Q: The target is a helix-turn-helix domain-containing protein from Actinomycetota: MTGELKERVRELRATGQSPKEIARALGVKPSIVAPLVREIAAETVTSAPELVGSWVSAGWSTGLSVAPDRGWTDAAAGEPGTGGLVSVLVARRHGYNRVSICGYLADVYCLGVKVTHGPEIMDERGMRQFRDFFFSDYSGYQEAPIELARQLVYGSEEYASGLGFSSFEDFEQVKGHLGDLEGPSAITFGRDGRPFYVPSPQDDQNKVHRQLRRAVGDDFGYVEIDAEDDA

The starting nanobody, numbered sequentially along its chain, is: DVQLVESGGGLVQPGGSLRLSCAASGFTLSDHAMGWFRQAPGKEREFIGSISGRSGSTFYAVSEKGRFTISRDNSKNTLYLQMNSLRPEDTAVYYCAALAAEGGRLTIYWGQGTLVTVSS

A: All structures and binding outcomes here come from computed models of the complex, not from measurements.

Q: The first round changes binder Gly104 to Arg in CDR3. The glycine only grazes target Lys114, Val115, Thr116 and Phe168. What happens?

A: Predicted binding is far stronger, and the replacement is kept. Arg104 hydrogen-bonds to the backbone of target Val113 and Lys114, pairs its own backbone with target Thr116, and rests against target Phe168. It probably helps fasten CDR3 along the target's strand.

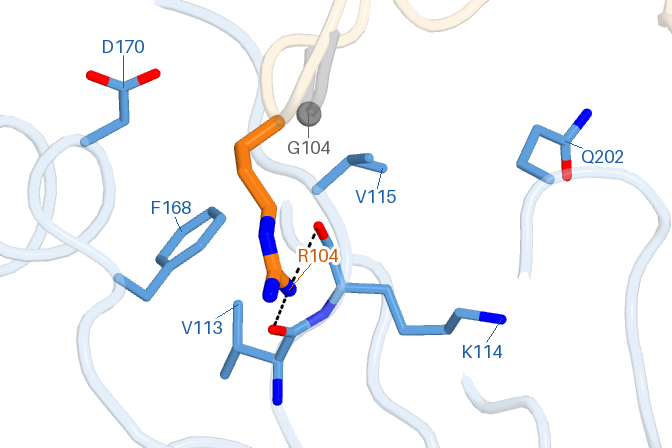
Gly104 to Arg, with the old residue gray, the new orange, and target residues including Val113, Lys114 and Phe168 blue. In every panel, a dashed line is a polar contact in that particular model; the text follows the consensus of the predictions, so the two can differ.

Q: What about Ala33 to Ile in CDR1 with Leu99 to Gln in CDR3? The alanine brushes target Phe133, Ser136 and Asp137, while the leucine lies against target Phe133 and Phe134.

A: The pair ranks better, and both carry forward. Ile33 leans on target Asp137, while Gln99 stays against target Phe133 and hydrogen-bonds to its backbone. Fuller packing, the added bond or both could be responsible.

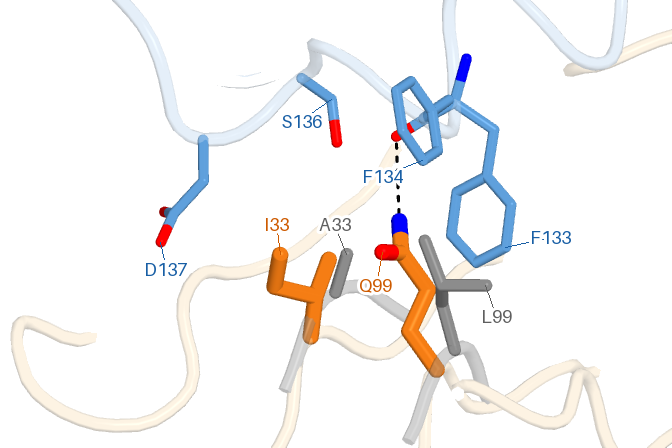
Ala33 to Ile and Leu99 to Gln, with target Phe133, Phe134, Ser136 and Asp137.

Q: Binder Leu106 touches target His117 and Phe134, and its backbone bonds to target Thr116 and His117. How does Leu106 to Phe fare?

A: It scores far below the best design so far. No reliable binding arrangement emerges, so crowding by the larger ring is only a guess.

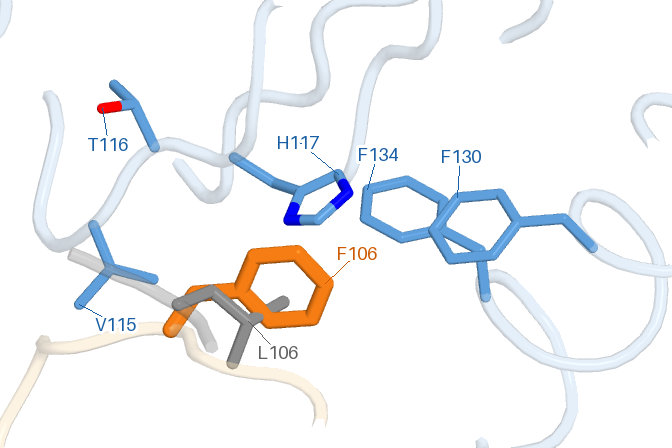
Leu106 to Phe, overlaid on the earlier pose beside target His117, Phe130 and Phe134.

Q: Next come Ser50 to Arg in CDR2 and Arg104 to His. The serine touches target Phe133 and hydrogen-bonds to target Ser136, while the arginine holds the target's strand and Phe168.

A: Together they rank far worse. Arg50 bonds to the backbone of target Ser136 but leaves target Phe133, and His104 keeps the arginine's contacts except the bond to target Val113. Either loss might matter.

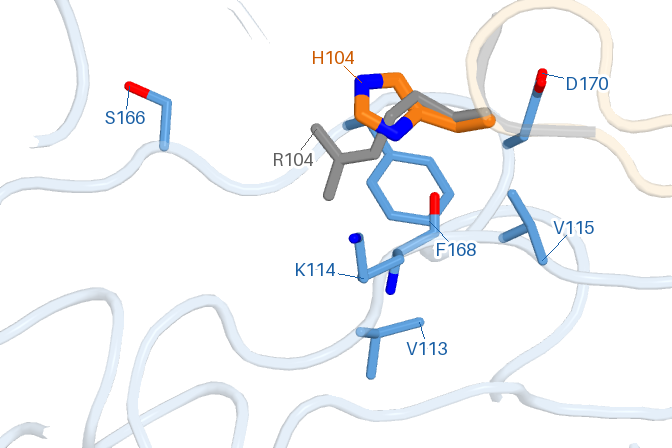
Arg104 to His, with target Val113, Lys114 and Phe168.

Q: Binder Ile33 sits against target Asp137. What does Ile33 to Trp do?

A: It is predicted to destabilize the complex greatly. The nanobody's placement becomes uncertain, perhaps because tryptophan is too bulky for the space beside this target loop.

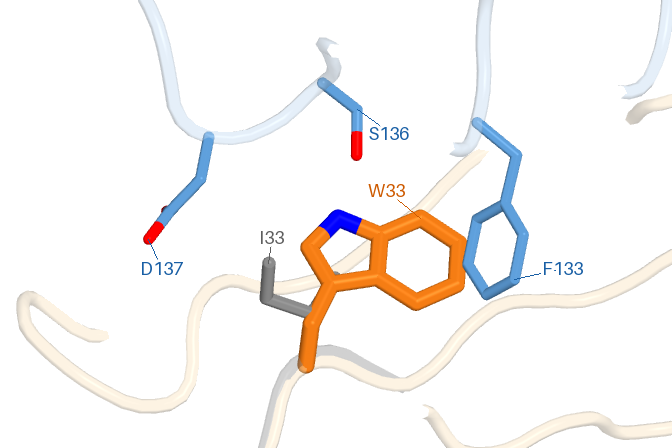
Ile33 to Trp, overlaid on the earlier pose beside target Phe133, Ser136 and Asp137.

Q: And Arg105 to Tyr in CDR3? The arginine hydrogen-bonds to target Thr116 and the backbone of target Gly118, and lies against target His117 and Asp170.

A: Predicted binding is much weaker. Tyrosine retains the contacts with target His117 and Gly118 but loses those with Thr116 and Asp170. A neutral ring probably suits that acidic neighbor less than a flexible, positive side chain does.

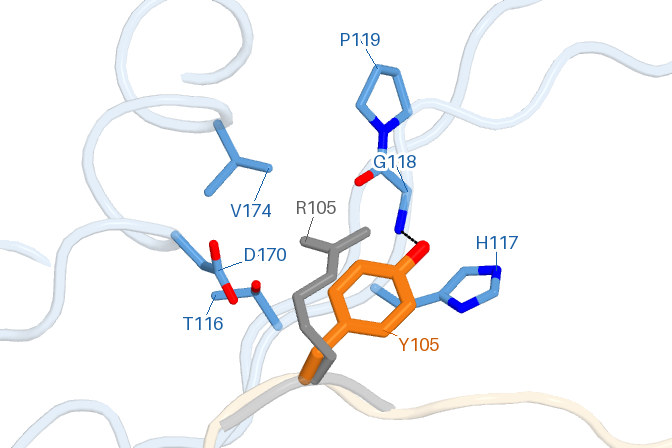
Arg105 to Tyr, with target Thr116, His117, Gly118 and Asp170.

Q: Suppose Phe59 to Arg in CDR2 accompanies Ala97 to Arg in CDR3. The old residues touch target Ser136 and Phe133, respectively.

A: That variant ranks far worse and has no dependable docking geometry. Burying a charge against target Phe133 could be costly, but neither replacement is tested alone.

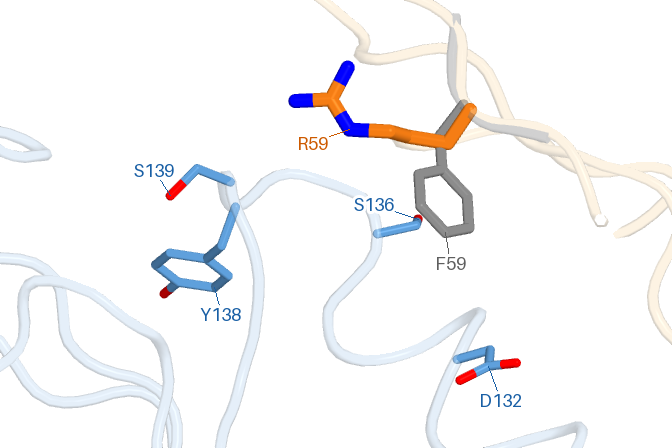
Phe59 to Arg, overlaid on the earlier pose beside target Asp132 and Ser136.

Q: How about Ala97 to Ile with Arg104 to Met? The alanine meets target Phe133, and the arginine engages target Val113, Lys114, Thr116 and Phe168.

A: This scores far below the best design so far, with a structure too uncertain to read contacts from. Crowding at binder position 97 and lost side-chain bonds at 104 are both plausible.

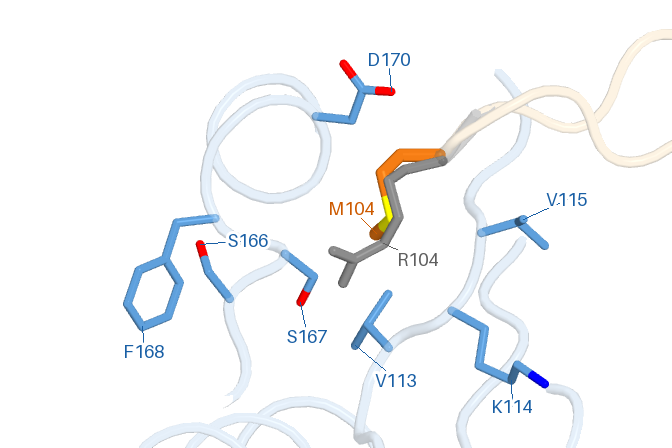
Arg104 to Met, with target Val113, Lys114 and Phe168.

Q: Binder Ile33 rests on target Asp137, and Ser52 in CDR2 hydrogen-bonds to it. What follows from Ile33 to Asn plus Ser52 to Phe?

A: Predicted binding is far weaker, and the nanobody finds no clear placement. Either change could disturb the fit around target Asp137.

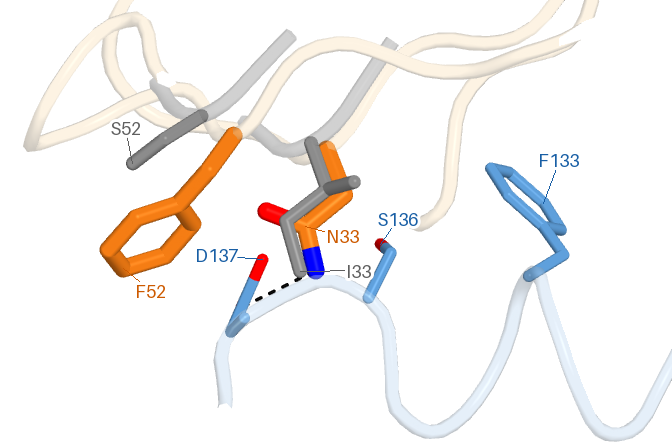
Ile33 to Asn and Ser52 to Phe, with target Phe133, Ser136 and Asp137.

Q: What of Ser52 to Trp alone, replacing that same hydrogen-bond partner of target Asp137?

A: It ranks far worse, again without trustworthy contacts. This suggests that a small polar side chain fits beside the aspartate better than a large aromatic one.

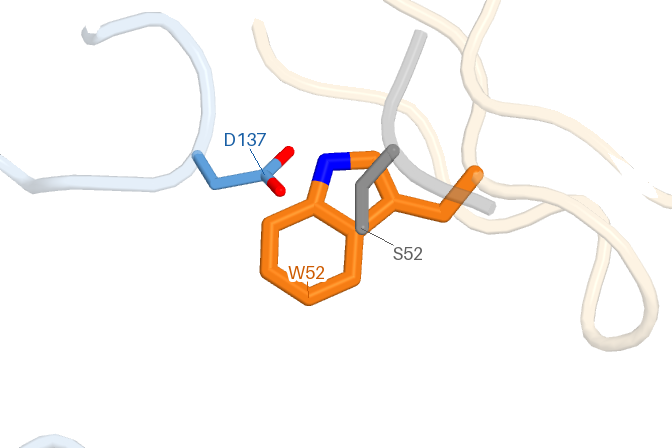
Ser52 to Trp, with target Asp137.

Q: Another round combines Gly53 to Ser in CDR2 with Arg104 to Gly. Gly53 has no lasting target contact, while Arg104 bonds to the target's strand and touches its Phe168.

A: The combination scores above the best design so far and takes its place. Ser53 hydrogen-bonds to target Asp137 through both backbone and side chain, and Gly104 keeps the backbone pairing with target Thr116. The new bonds may outweigh the arginine's lost contacts, though the two effects are not separated. In this setting, the arginine appears dispensable.

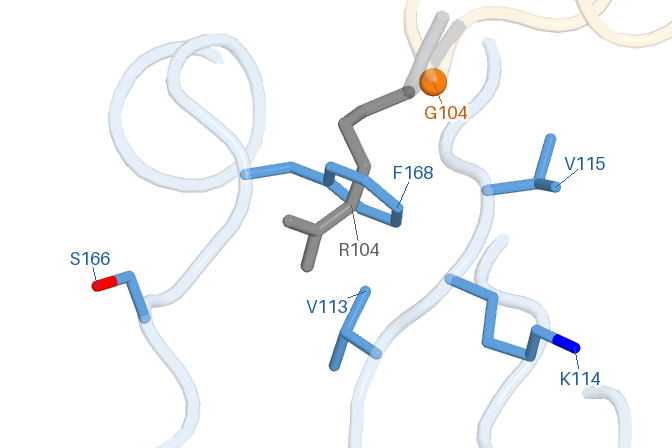
Arg104 to Gly, with target Val113, Lys114 and Phe168.

Q: From there, what do Ile33 to Ala and Leu106 to Phe give? The isoleucine now touches target Phe133, Ser136 and Asp137, and the leucine's side chain meets target His117 and Phe134.

A: They are predicted to destabilize the complex greatly. Ala33 hardly reaches its neighbors, while Phe106 keeps the leucine's contacts and adds target Phe130. Lost packing at binder position 33 may contribute, but Phe106 also ranks far worse alone in an earlier round, so its extra contact need not mean a better fit.

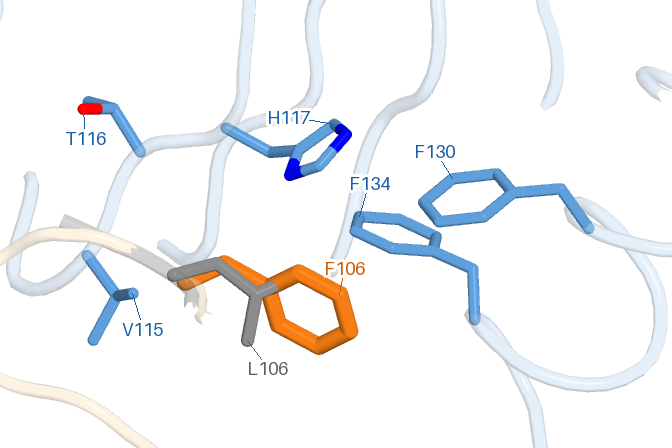
Leu106 to Phe, with target His117, Phe130 and Phe134.

Q: And Ser30 to Pro in CDR1 with Ser53 to Asp? Ser30 has no consistent target partner, and Ser53 bonds to target Asp137.

A: The pair ranks far worse, leaving the binding arrangement unresolved. Repulsion between the aspartates is a reasonable inference, although proline could also distort CDR1.

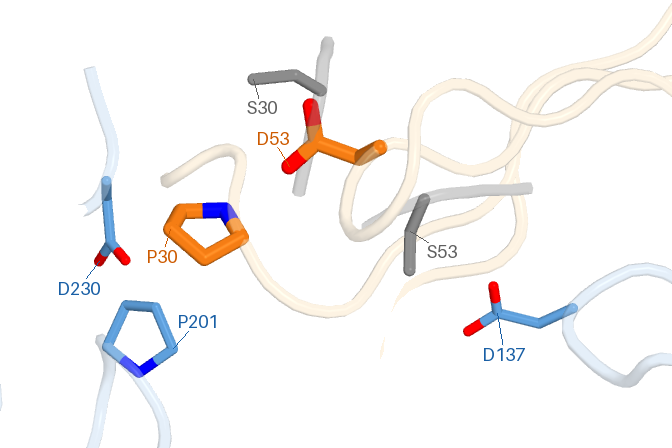
Ser30 to Pro and Ser53 to Asp, with target Asp137, Pro201 and Asp230.

Q: Binder Arg105 still contacts target Thr116, His117, Gly118 and Asp170. How does Arg105 to Ser compare?

A: Predicted binding is much weaker. Serine only skims target Val115, Thr116 and Asp170. It seems too short to replace the arginine's contacts and, like tyrosine, lacks the positive charge.

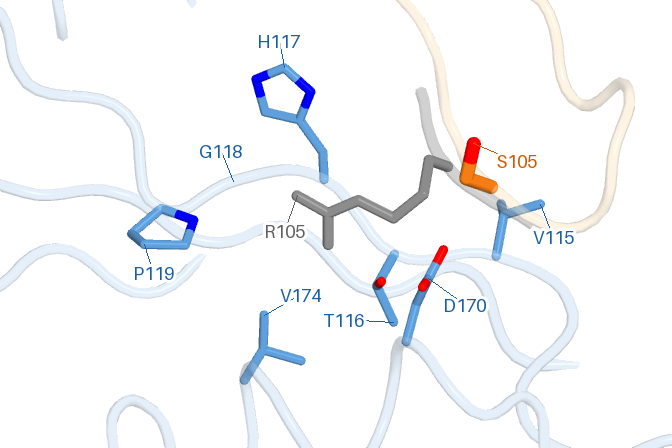
Arg105 to Ser, with target Thr116, His117, Gly118 and Asp170.

Q: What about Gln99 to His? The glutamine lies against target Phe133 and bonds to its backbone.

A: It scores far below the best design so far, and its contacts cannot be assigned reliably. A rigid ring may be unable to reproduce glutamine's hydrogen-bond geometry.

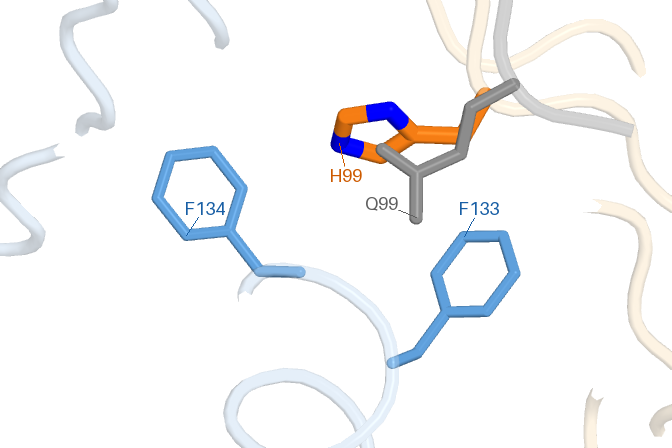
Gln99 to His, with target Phe133 and Phe134.

Q: Consider Thr28 to Tyr in CDR1 with Arg105 to Tyr. The threonine grazes target Ala231, and the arginine spans target Thr116, His117, Gly118 and Asp170.

A: This ranks far worse, with no settled placement. The earlier result for Tyr105 alone suggests that losing the arginine could be enough, so the effect of Tyr28 is unknown.

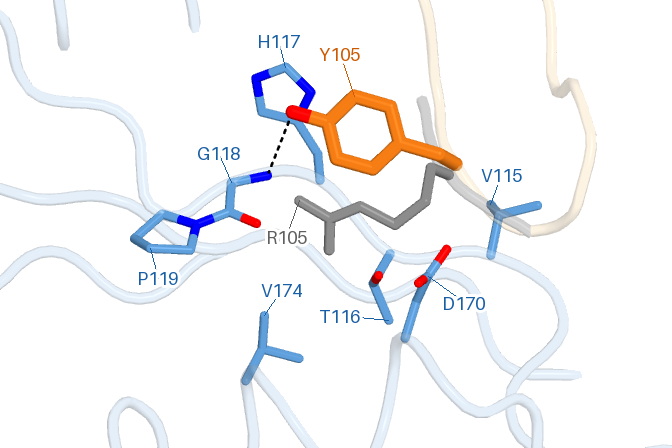
Arg105 to Tyr, with target Thr116, His117, Gly118 and Asp170.

Q: Which design is best overall?

A: The design from round eleven, which ranks far better than the start and has a confidently predicted interface. It carries Ala33 to Ile, Gly53 to Ser and Leu99 to Gln, with position 104 back to glycine.

Its sequence is: DVQLVESGGGLVQPGGSLRLSCAASGFTLSDHIMGWFRQAPGKEREFIGSISSRSGSTFYAVSEKGRFTISRDNSKNTLYLQMNSLRPEDTAVYYCAAQAAEGGRLTIYWGQGTLVTVSS

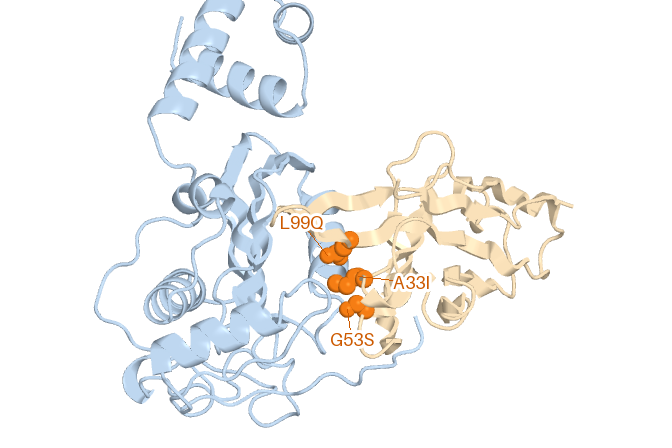
The final complex, with the target pale blue, the binder pale orange, and side chains that differ from the start as orange spheres.

Q: What does this target want from a binder?

A: The predictions favor a mostly nonpolar cover over the target's helical Phe133, supplied by framework Phe37 and Phe47 along with Ile33, Ala97 and Ile108. Binder Gln99 and Ser50 add hydrogen bonds at that patch. Around target Asp137, they favor small hydrogen-bonding residues at binder positions 52 and 53, with Arg54 providing a salt bridge.

Along the target's strand, they favor backbone pairing from binder positions 104 and 106 to target Thr116, a long positive side chain at 105 and leucine at 106. Position 104 accommodates arginine or glycine, depending on the accompanying residues.

They disfavor tryptophan at binder positions 33 and 52, histidine at 99, phenylalanine at 106, and tyrosine or serine at 105. An acidic residue at 53 and larger residues at 50 or 97 also look unfavorable, though that evidence comes only from paired replacements.